Engineer: The site on the sensory rhodopsin transducer from Bauldia litoralis mixes greasy side chains and aromatic rings with polar groups. How does a 64-residue minibinder cover the nonpolar patches without stranding polar atoms away from water?

The target sequence is: MRRLLTICALLAGLGPAAADGLSGHEKLILPATKANWIAFRNYDGKQFVYFTHLVVYRCGLSEVRYAIDFDAFDGRFEMQPCDPQNPHAIDPVKYPPYLELPLGHASRIAVQVVYADGEESEVVRFTPCDVTDDSTCALLVE

The starting binder is: DEEVRRIKSHFLRQEGRFGVSLRVDDDTLAVIVELAPDRYSLVLHYRDGRVDVYELTREELRRQ

Here is the predicted structure of the unmutated complex.
Amino acid sequence: MRRLLTICALLAGLGPAAADGLSGHEKLILPATKANWIAFRNYDGKQFVYFTHLVVYRCGLSEVRYAIDFDAFDGRFEMQPCDPQNPHAIDPVKYPPYLELPLGHASRIAVQVVYADGEESEVVRFTPCDVTDDSTCALLVE
Amino acid sequence: DEEVRRIKSHFLRQEGRFGVSLRVDDDTLAVIVELAPDRYSLVLHYRDGRVDVYELTREELRRQ
Repeated sequence: MRRLLTICALLAGLGPAAADGLSGHEKLILPATKANWIAFRNYDGKQFVYFTHLVVYRCGLSEVRYAIDFDAFDGRFEMQPCDPQNPHAIDPVKYPPYLELPLGHASRIAVQVVYADGEESEVVRFTPCDVTDDSTCALLVE
Repeated sequence: DEEVRRIKSHFLRQEGRFGVSLRVDDDTLAVIVELAPDRYSLVLHYRDGRVDVYELTREELRRQ
């Protein structure tokens, strides 16, 4: 009974509780997870820039702004639409959560989010890593 | 720890979903996602606004 209730509670967490569980807490979550905002990857002769983490929290955001190299915030990342029933679920096949740039294009990226209520985050800056394997990463810069 | 292992097992059973949230208890929501190829993030969100972040490879995700 307890084991089944625990399992059911886990499964039930996919339903109504997600409607307003941690939604609205993005202003606390995103500043605490800055290292996850951006990942770089050189692959197939291209530079990929992943915004996946921000897309996961898209239901609390109105806009994702970015500036490659020069801090002019001309870029807007088009996020997968919010699904209030599954707010953290992503579909990277239908909605690729990344930019494809020429290899070596970005030496850095600055990112700022706008929360659903219109408040702007601080600007967060990243550079590509010197990786020693085929992993992806980004260095968070002040 | 024991909760992280349970969360990993739940994610692996979701048949290749690319992002999963799981209510661990009244105070804790877990979100696991593949941020980039072979780079997984598990974030535990607590009611008081704290987070714990785990960065995992696919092999580390399966090892439990």

Analyst: It begins by laying its strands and loops against the target's helices and neighboring surface. All structures and binding outcomes here are computational predictions, and none has been measured.

Engineer: What happens with tyrosine in place of Pro37 and leucine in place of Arg47, both in binder loops?

Analyst: The pair comes out behind the starting design in the prediction. Pro37 rests against target Arg41 and Tyr50, while Arg47 only grazes target His25. The variant has no reliable pose. Losing proline's rigid ring may matter, but the edits cannot be separated.

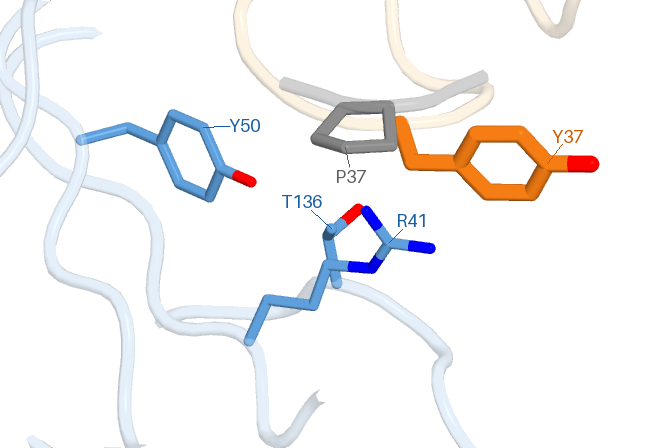
Tyrosine in place of Pro37 near target Arg41, Tyr50 and Thr136, with the old side chain gray, the new orange and target residues blue. The close-ups each come from a single predicted structure, whose polar contacts are dashed; the text counts only contacts that most of the models share.

Engineer: What about leucine in place of loop residue Phe18, with alanine in place of Gly19 on the first strand?

Analyst: This is predicted to bind better and becomes the working design. Leu18 keeps phenylalanine's contacts with target Ile90 and Pro92 and adds Pro97. Ala19 settles against Ile90, which glycine only brushes. The pose shifts, and binder Ser21 gains a hydrogen bond to target His88. Aliphatic groups may fit this nonpolar loop more closely, though neither edit can take the credit alone.

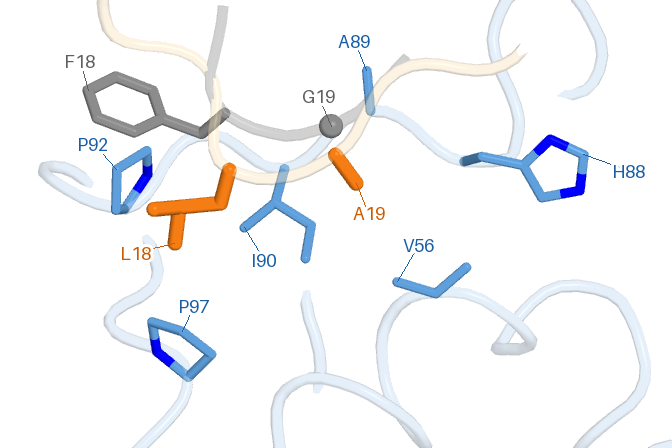
Leucine in place of Phe18 and alanine in place of Gly19, near target Ile90, Pro92 and Pro97.

Engineer: And isoleucine in place of Val33, on the second strand?

Analyst: The calculation favors it, so it joins the working design. Both side chains lie against target Val56, and isoleucine adds a carbon while keeping the branching that suits a strand. Binder Leu18 also reaches target Thr52, and binder Ser41 hydrogen-bonds to target Asn36, so the benefit may come from small adjustments across the interface.

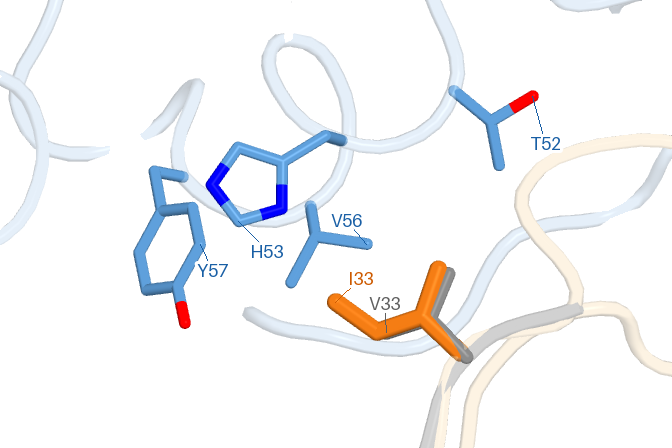
Isoleucine in place of Val33, near target Val56 and Tyr57.

Engineer: How does aspartate in place of Ala19 fare?

Analyst: It is predicted to bind far worse. Ala19 now sits lightly against target Val56, His88 and Ala89, and with aspartate no dependable pose emerges. A carboxylate there would probably shed water without finding a good partner.

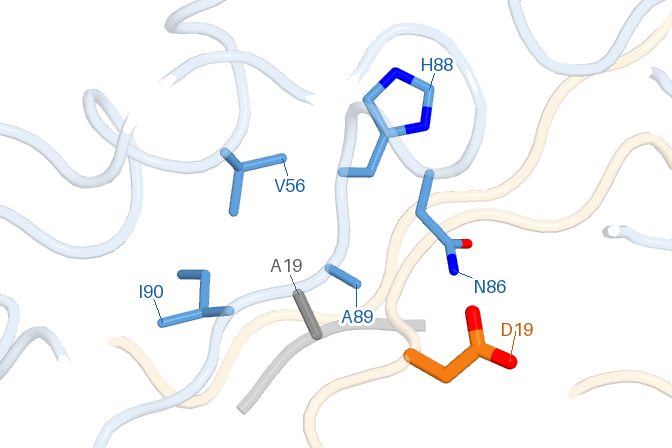
Aspartate in place of Ala19, overlaid on the working design's pose near target Val56, His88 and Ala89.

Engineer: Suppose the binder's first strand has arginine in place of Leu22.

Analyst: The prediction is about level, and the working design stays. Neither side chain holds a steady contact with the target. New contacts elsewhere, including a hydrogen bond from binder Arg39 to the backbone of target Ala35, bring no net gain.

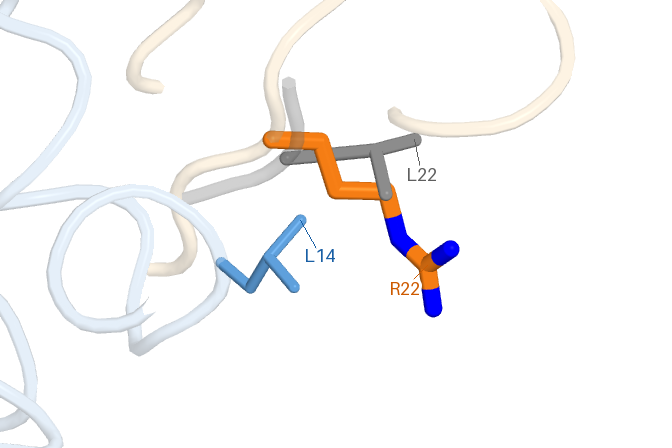
Arginine in place of binder Leu22, shown with target Leu14.

Engineer: What about aspartate in place of Leu29 on the second strand, and leucine in place of His45 on the third?

Analyst: Together they are computed to be unfavorable. Binder His45 lies against target Leu22, Ile29 and Tyr57, hydrogen-bonding to the tyrosine. Leu45 cannot form that bond and touches target Leu22 and His25 instead. Asp29 puts a charge beside target Gly21 and Leu22, where leucine offers a nonpolar contact. The pose shifts, and either edit could be responsible.

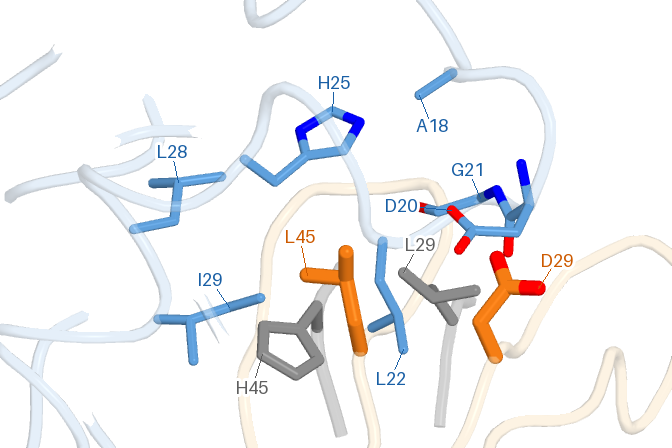
Leucine in place of His45 and aspartate in place of Leu29, near target Leu22, His25 and Ile29.

Engineer: Take isoleucine in place of Leu18, with threonine in place of Val43 on the third strand.

Analyst: The calculation finds little difference, so neither is kept. Ile18 holds target Ile90 and Pro92 but lets go of Thr52 and Pro97, suggesting that those outer contacts are dispensable. Binder position 43 only skims the target with either side chain.

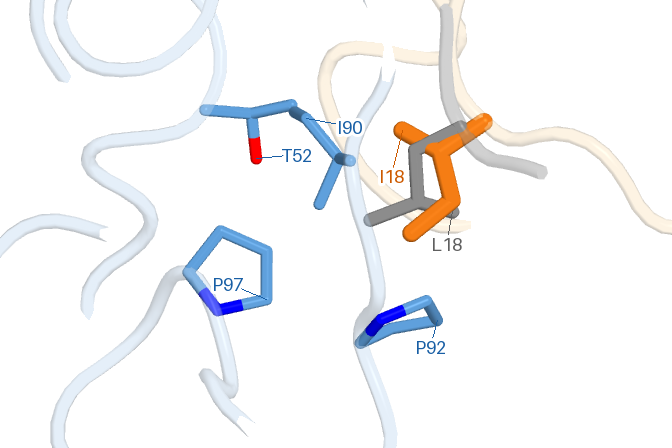
Isoleucine in place of Leu18, near target Thr52, Ile90, Pro92 and Pro97.

Engineer: And asparagine in place of Glu34 on the second strand, with glutamine in place of Pro37?

Analyst: That combination is strongly disfavored by the calculation. Binder position 34 just brushes target Thr52 either way. Gln37 gains a hydrogen bond to target Arg41 but loses proline's contact with Tyr50, and the bond from binder Ser41 to target Asn36 disappears. A flexible amide may be a poor exchange for a rigid ring, though removing Glu34's charge could also contribute.

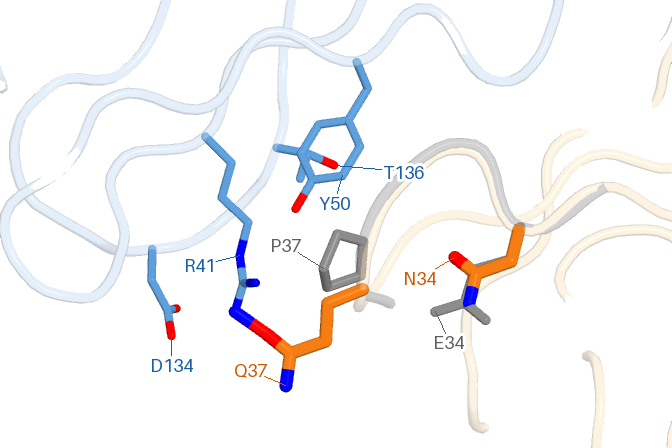
Glutamine in place of Pro37 and asparagine in place of Glu34, near target Arg41, Tyr50 and Thr136.

Engineer: What does alanine in place of binder Leu22 do?

Analyst: Predicted binding is essentially unchanged, and leucine stays. Alanine also makes no lasting target contact. Small, greasy and charged side chains all fare alike, as expected for a position outside the interface.

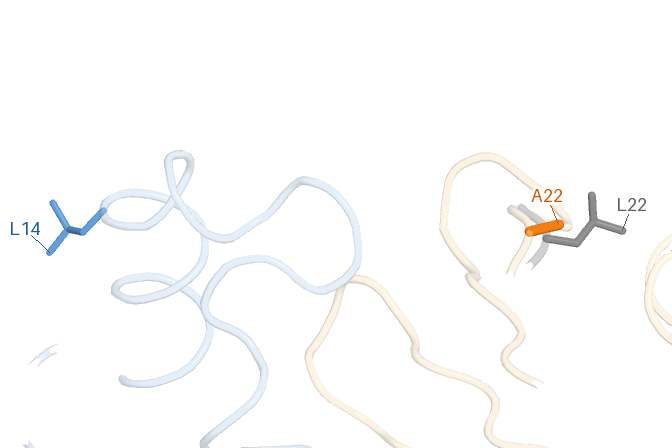
Alanine in place of binder Leu22, shown with target Leu14.

Engineer: How about proline in place of Ala36, at the end of the second strand?

Analyst: It comes out even in the prediction and is not kept. Alanine nestles against target Tyr50 and Thr136; proline retains Tyr50 and adds a backbone hydrogen bond to Thr136. Next door, binder Leu35 loses its backbone bond to target Thr52, so gains and losses may cancel.

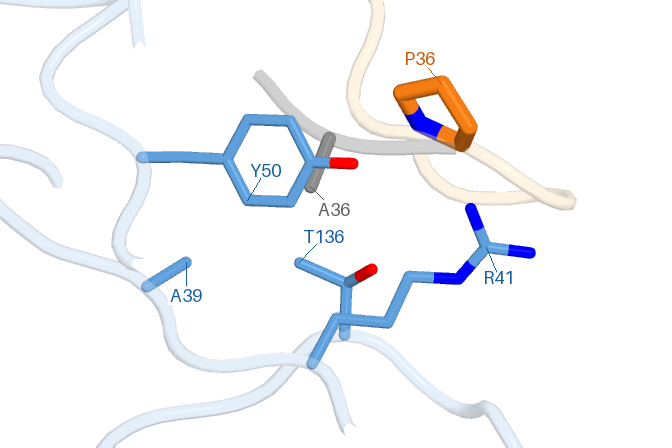
Proline in place of Ala36, near target Tyr50 and Thr136.

Engineer: And methionine in place of Leu18?

Analyst: It is computed to be neutral, so leucine remains. Methionine touches the same target residues, Thr52, Ile90, Pro92 and Pro97. This patch seems to accept aliphatic side chains of similar size but different shape.

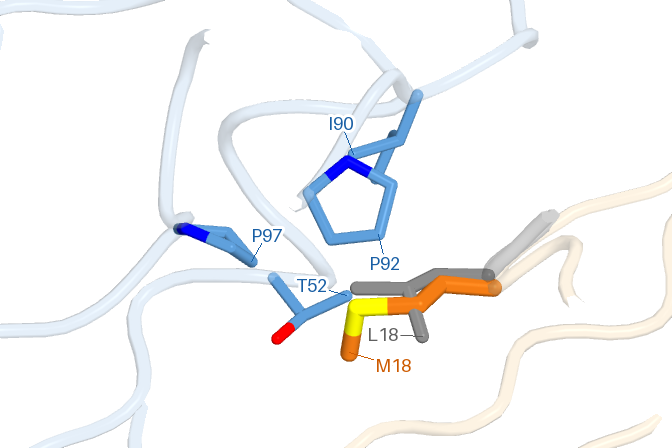
Methionine in place of Leu18, near target Thr52, Ile90, Pro92 and Pro97.

Engineer: What follows from alanine in place of Ile33?

Analyst: Binding is predicted to be about the same, and isoleucine stays. Alanine scarcely reaches target Val56, while binder Leu35 gains contact with target Thr52. Since isoleucine comes out ahead of valine yet level with alanine, size alone cannot account for this position, and the contacts leave it unexplained.

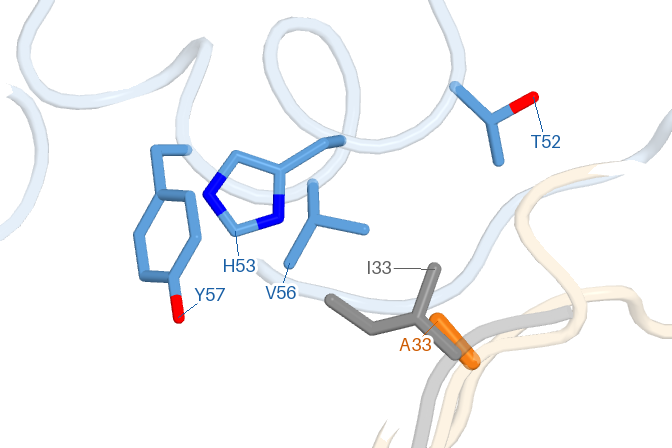
Alanine in place of Ile33, near target Val56 and Tyr57.

Engineer: What about serine in place of Arg47, and glutamate in place of Arg58 on the binder's second helix?

Analyst: The calculation has no clear preference, so both arginines remain. Binder position 47 only grazes target His25 in either form, and position 58 has no steady contact. Their charges seem to matter little at that remove.

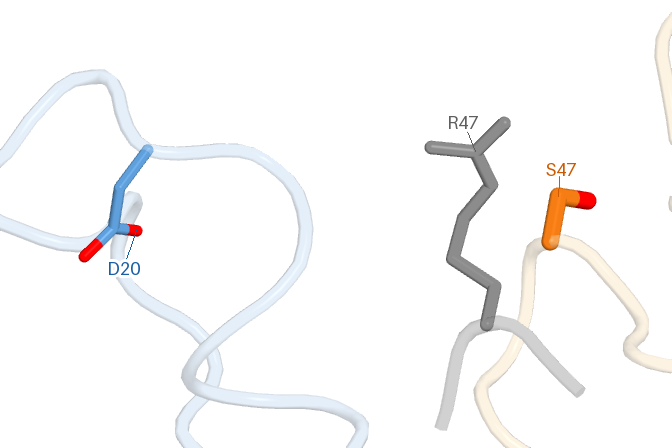
Serine in place of Arg47, shown with target Asp20.

Engineer: Consider glycine in place of Ser21 on the first strand, with phenylalanine in place of His45.

Analyst: The pair is predicted to destabilize the complex severely, and no trustworthy pose results. Glycine removes the hydroxyl that can bond to target His88 and may loosen the strand. Phenylalanine keeps a ring but cannot replace histidine's hydrogen bond to target Tyr57. Their separate costs are unknown.

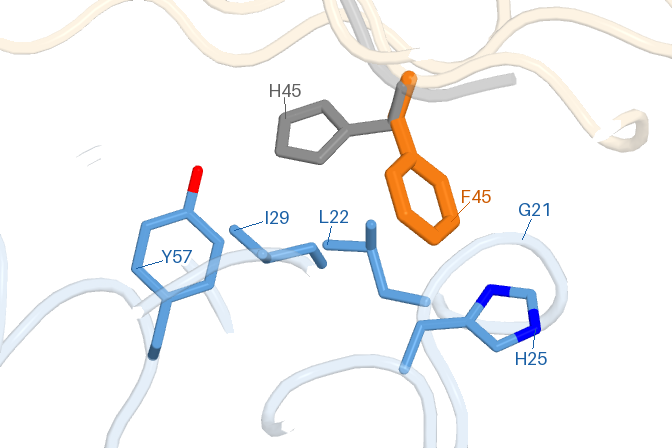
Phenylalanine in place of His45, overlaid on the working design's pose near target Leu22, Ile29 and Tyr57.

Engineer: And isoleucine in place of loop residue Arg17, with glutamine in place of Leu35 on the second strand?

Analyst: This variant falls behind in the prediction. Binder position 17 only brushes the target loop around Ile90 either way. Gln35 keeps the backbone bond to target Thr52 and adds a hydrogen bond to His53, but loses leucine's contact with Asn36. The new bond may not repay burying an amide, although the edit at 17 could share the cost.

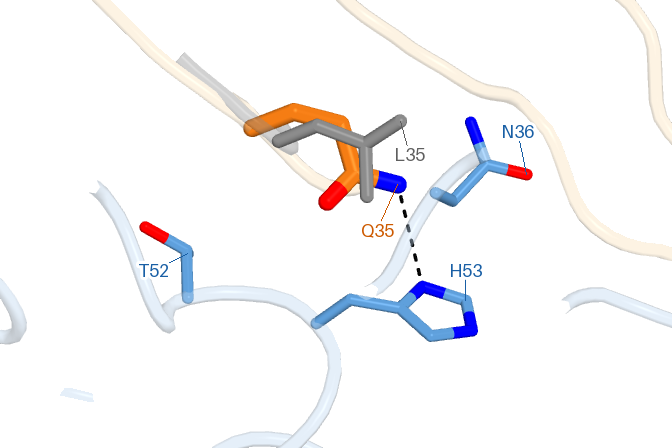
Glutamine in place of Leu35, near target Asn36, Thr52 and His53.

Engineer: What comes of serine in place of Ala36?

Analyst: It is computed to be highly unfavorable. Serine keeps alanine's contacts with target Tyr50 and Thr136 and even hydrogen-bonds to Thr136, so the contacts alone do not explain the drop. Since proline is tolerated, this spot plausibly prefers a nonpolar side chain to a hydroxyl that must give up water.

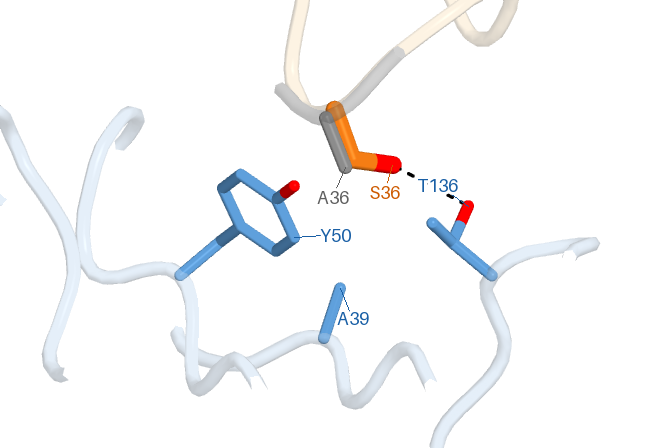
Serine in place of Ala36, near target Tyr50 and Thr136.

Engineer: How does threonine in place of Val31, on the second strand, turn out?

Analyst: It comes out ahead in the prediction and enters the working design. Valine lightly touches target Val56 and His88; threonine lightly touches Tyr57 and His88. Elsewhere, binder Ala19 gains contact with target Val56, Val43 with Thr33, and His45 with His25, while Leu18 leaves Thr52 and Pro97. A hydroxyl may suit these polar rings, but it shows no hydrogen bond to them, so the gain could be indirect.

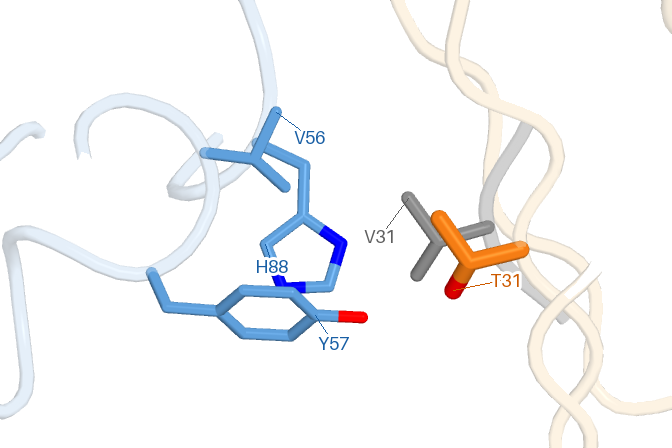
Threonine in place of Val31, near target Val56, Tyr57 and His88.

Engineer: And threonine in place of Val43, by itself?

Analyst: That is predicted to bind worse, so valine stays. Val43 now rests against target Thr33, which threonine hardly reaches, and binder Ser41 loses its bond to target Asn36. The same edit appears harmless in the earlier round alongside Ile18, when position 43 only skims the target. Its methyl group may matter more once it is packed.

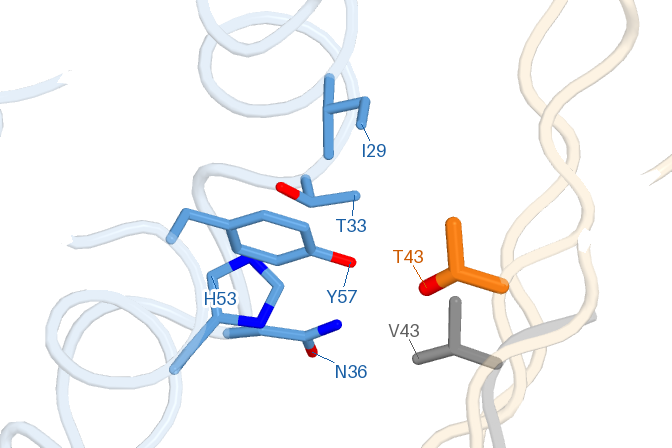
Threonine in place of Val43, near target Thr33, Asn36 and Tyr57.

Engineer: Which design is best overall?

Analyst: The one carrying Leu18, Ala19, Thr31 and Ile33. It is predicted to bind far better than the start, with a confidently modelled interface.

Its sequence is: DEEVRRIKSHFLRQEGRLAVSLRVDDDTLATIIELAPDRYSLVLHYRDGRVDVYELTREELRRQ

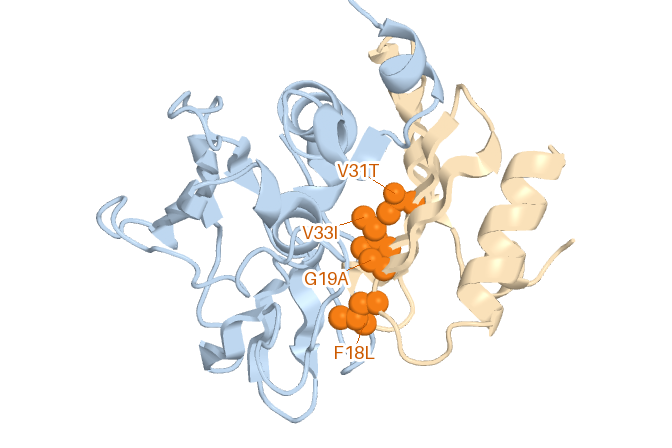
The final complex, with the target pale blue, the binder pale orange and side chains that differ from the start as orange spheres.

Engineer: So what does this target want from a binder?

Analyst: The predictions favor mostly nonpolar packing. That means a medium aliphatic side chain at binder position 18 against target Ile90 and Pro92, Ala19 and Ile33 against target Val56, and Val43 against target Thr33. Binder Leu35 covers target Asn36 and His53, while Ala36 and Pro37 meet target Tyr50. Binder Val51 and Val53, never varied, add contacts along the target helix from Ile29 to Thr33.

The favored design places its polar groups selectively: binder Ser21 bonds to target His88, Ser41 to Asn36, and the Leu35 backbone to Thr52. Binder Thr31 lies at the fringe, and His45 rests on target His25 and Ile29. Binder positions 22, 47 and 58 look permissive.

The calculations argue against aspartate at binder position 19, serine at 36 and threonine at a packed 43. Replacing Ser21, Leu29, Leu35, Pro37 or His45 also looks risky, though that evidence comes only from paired edits. Above all, they caution against trading a nonpolar contact for a polar side chain merely because it can form a hydrogen bond.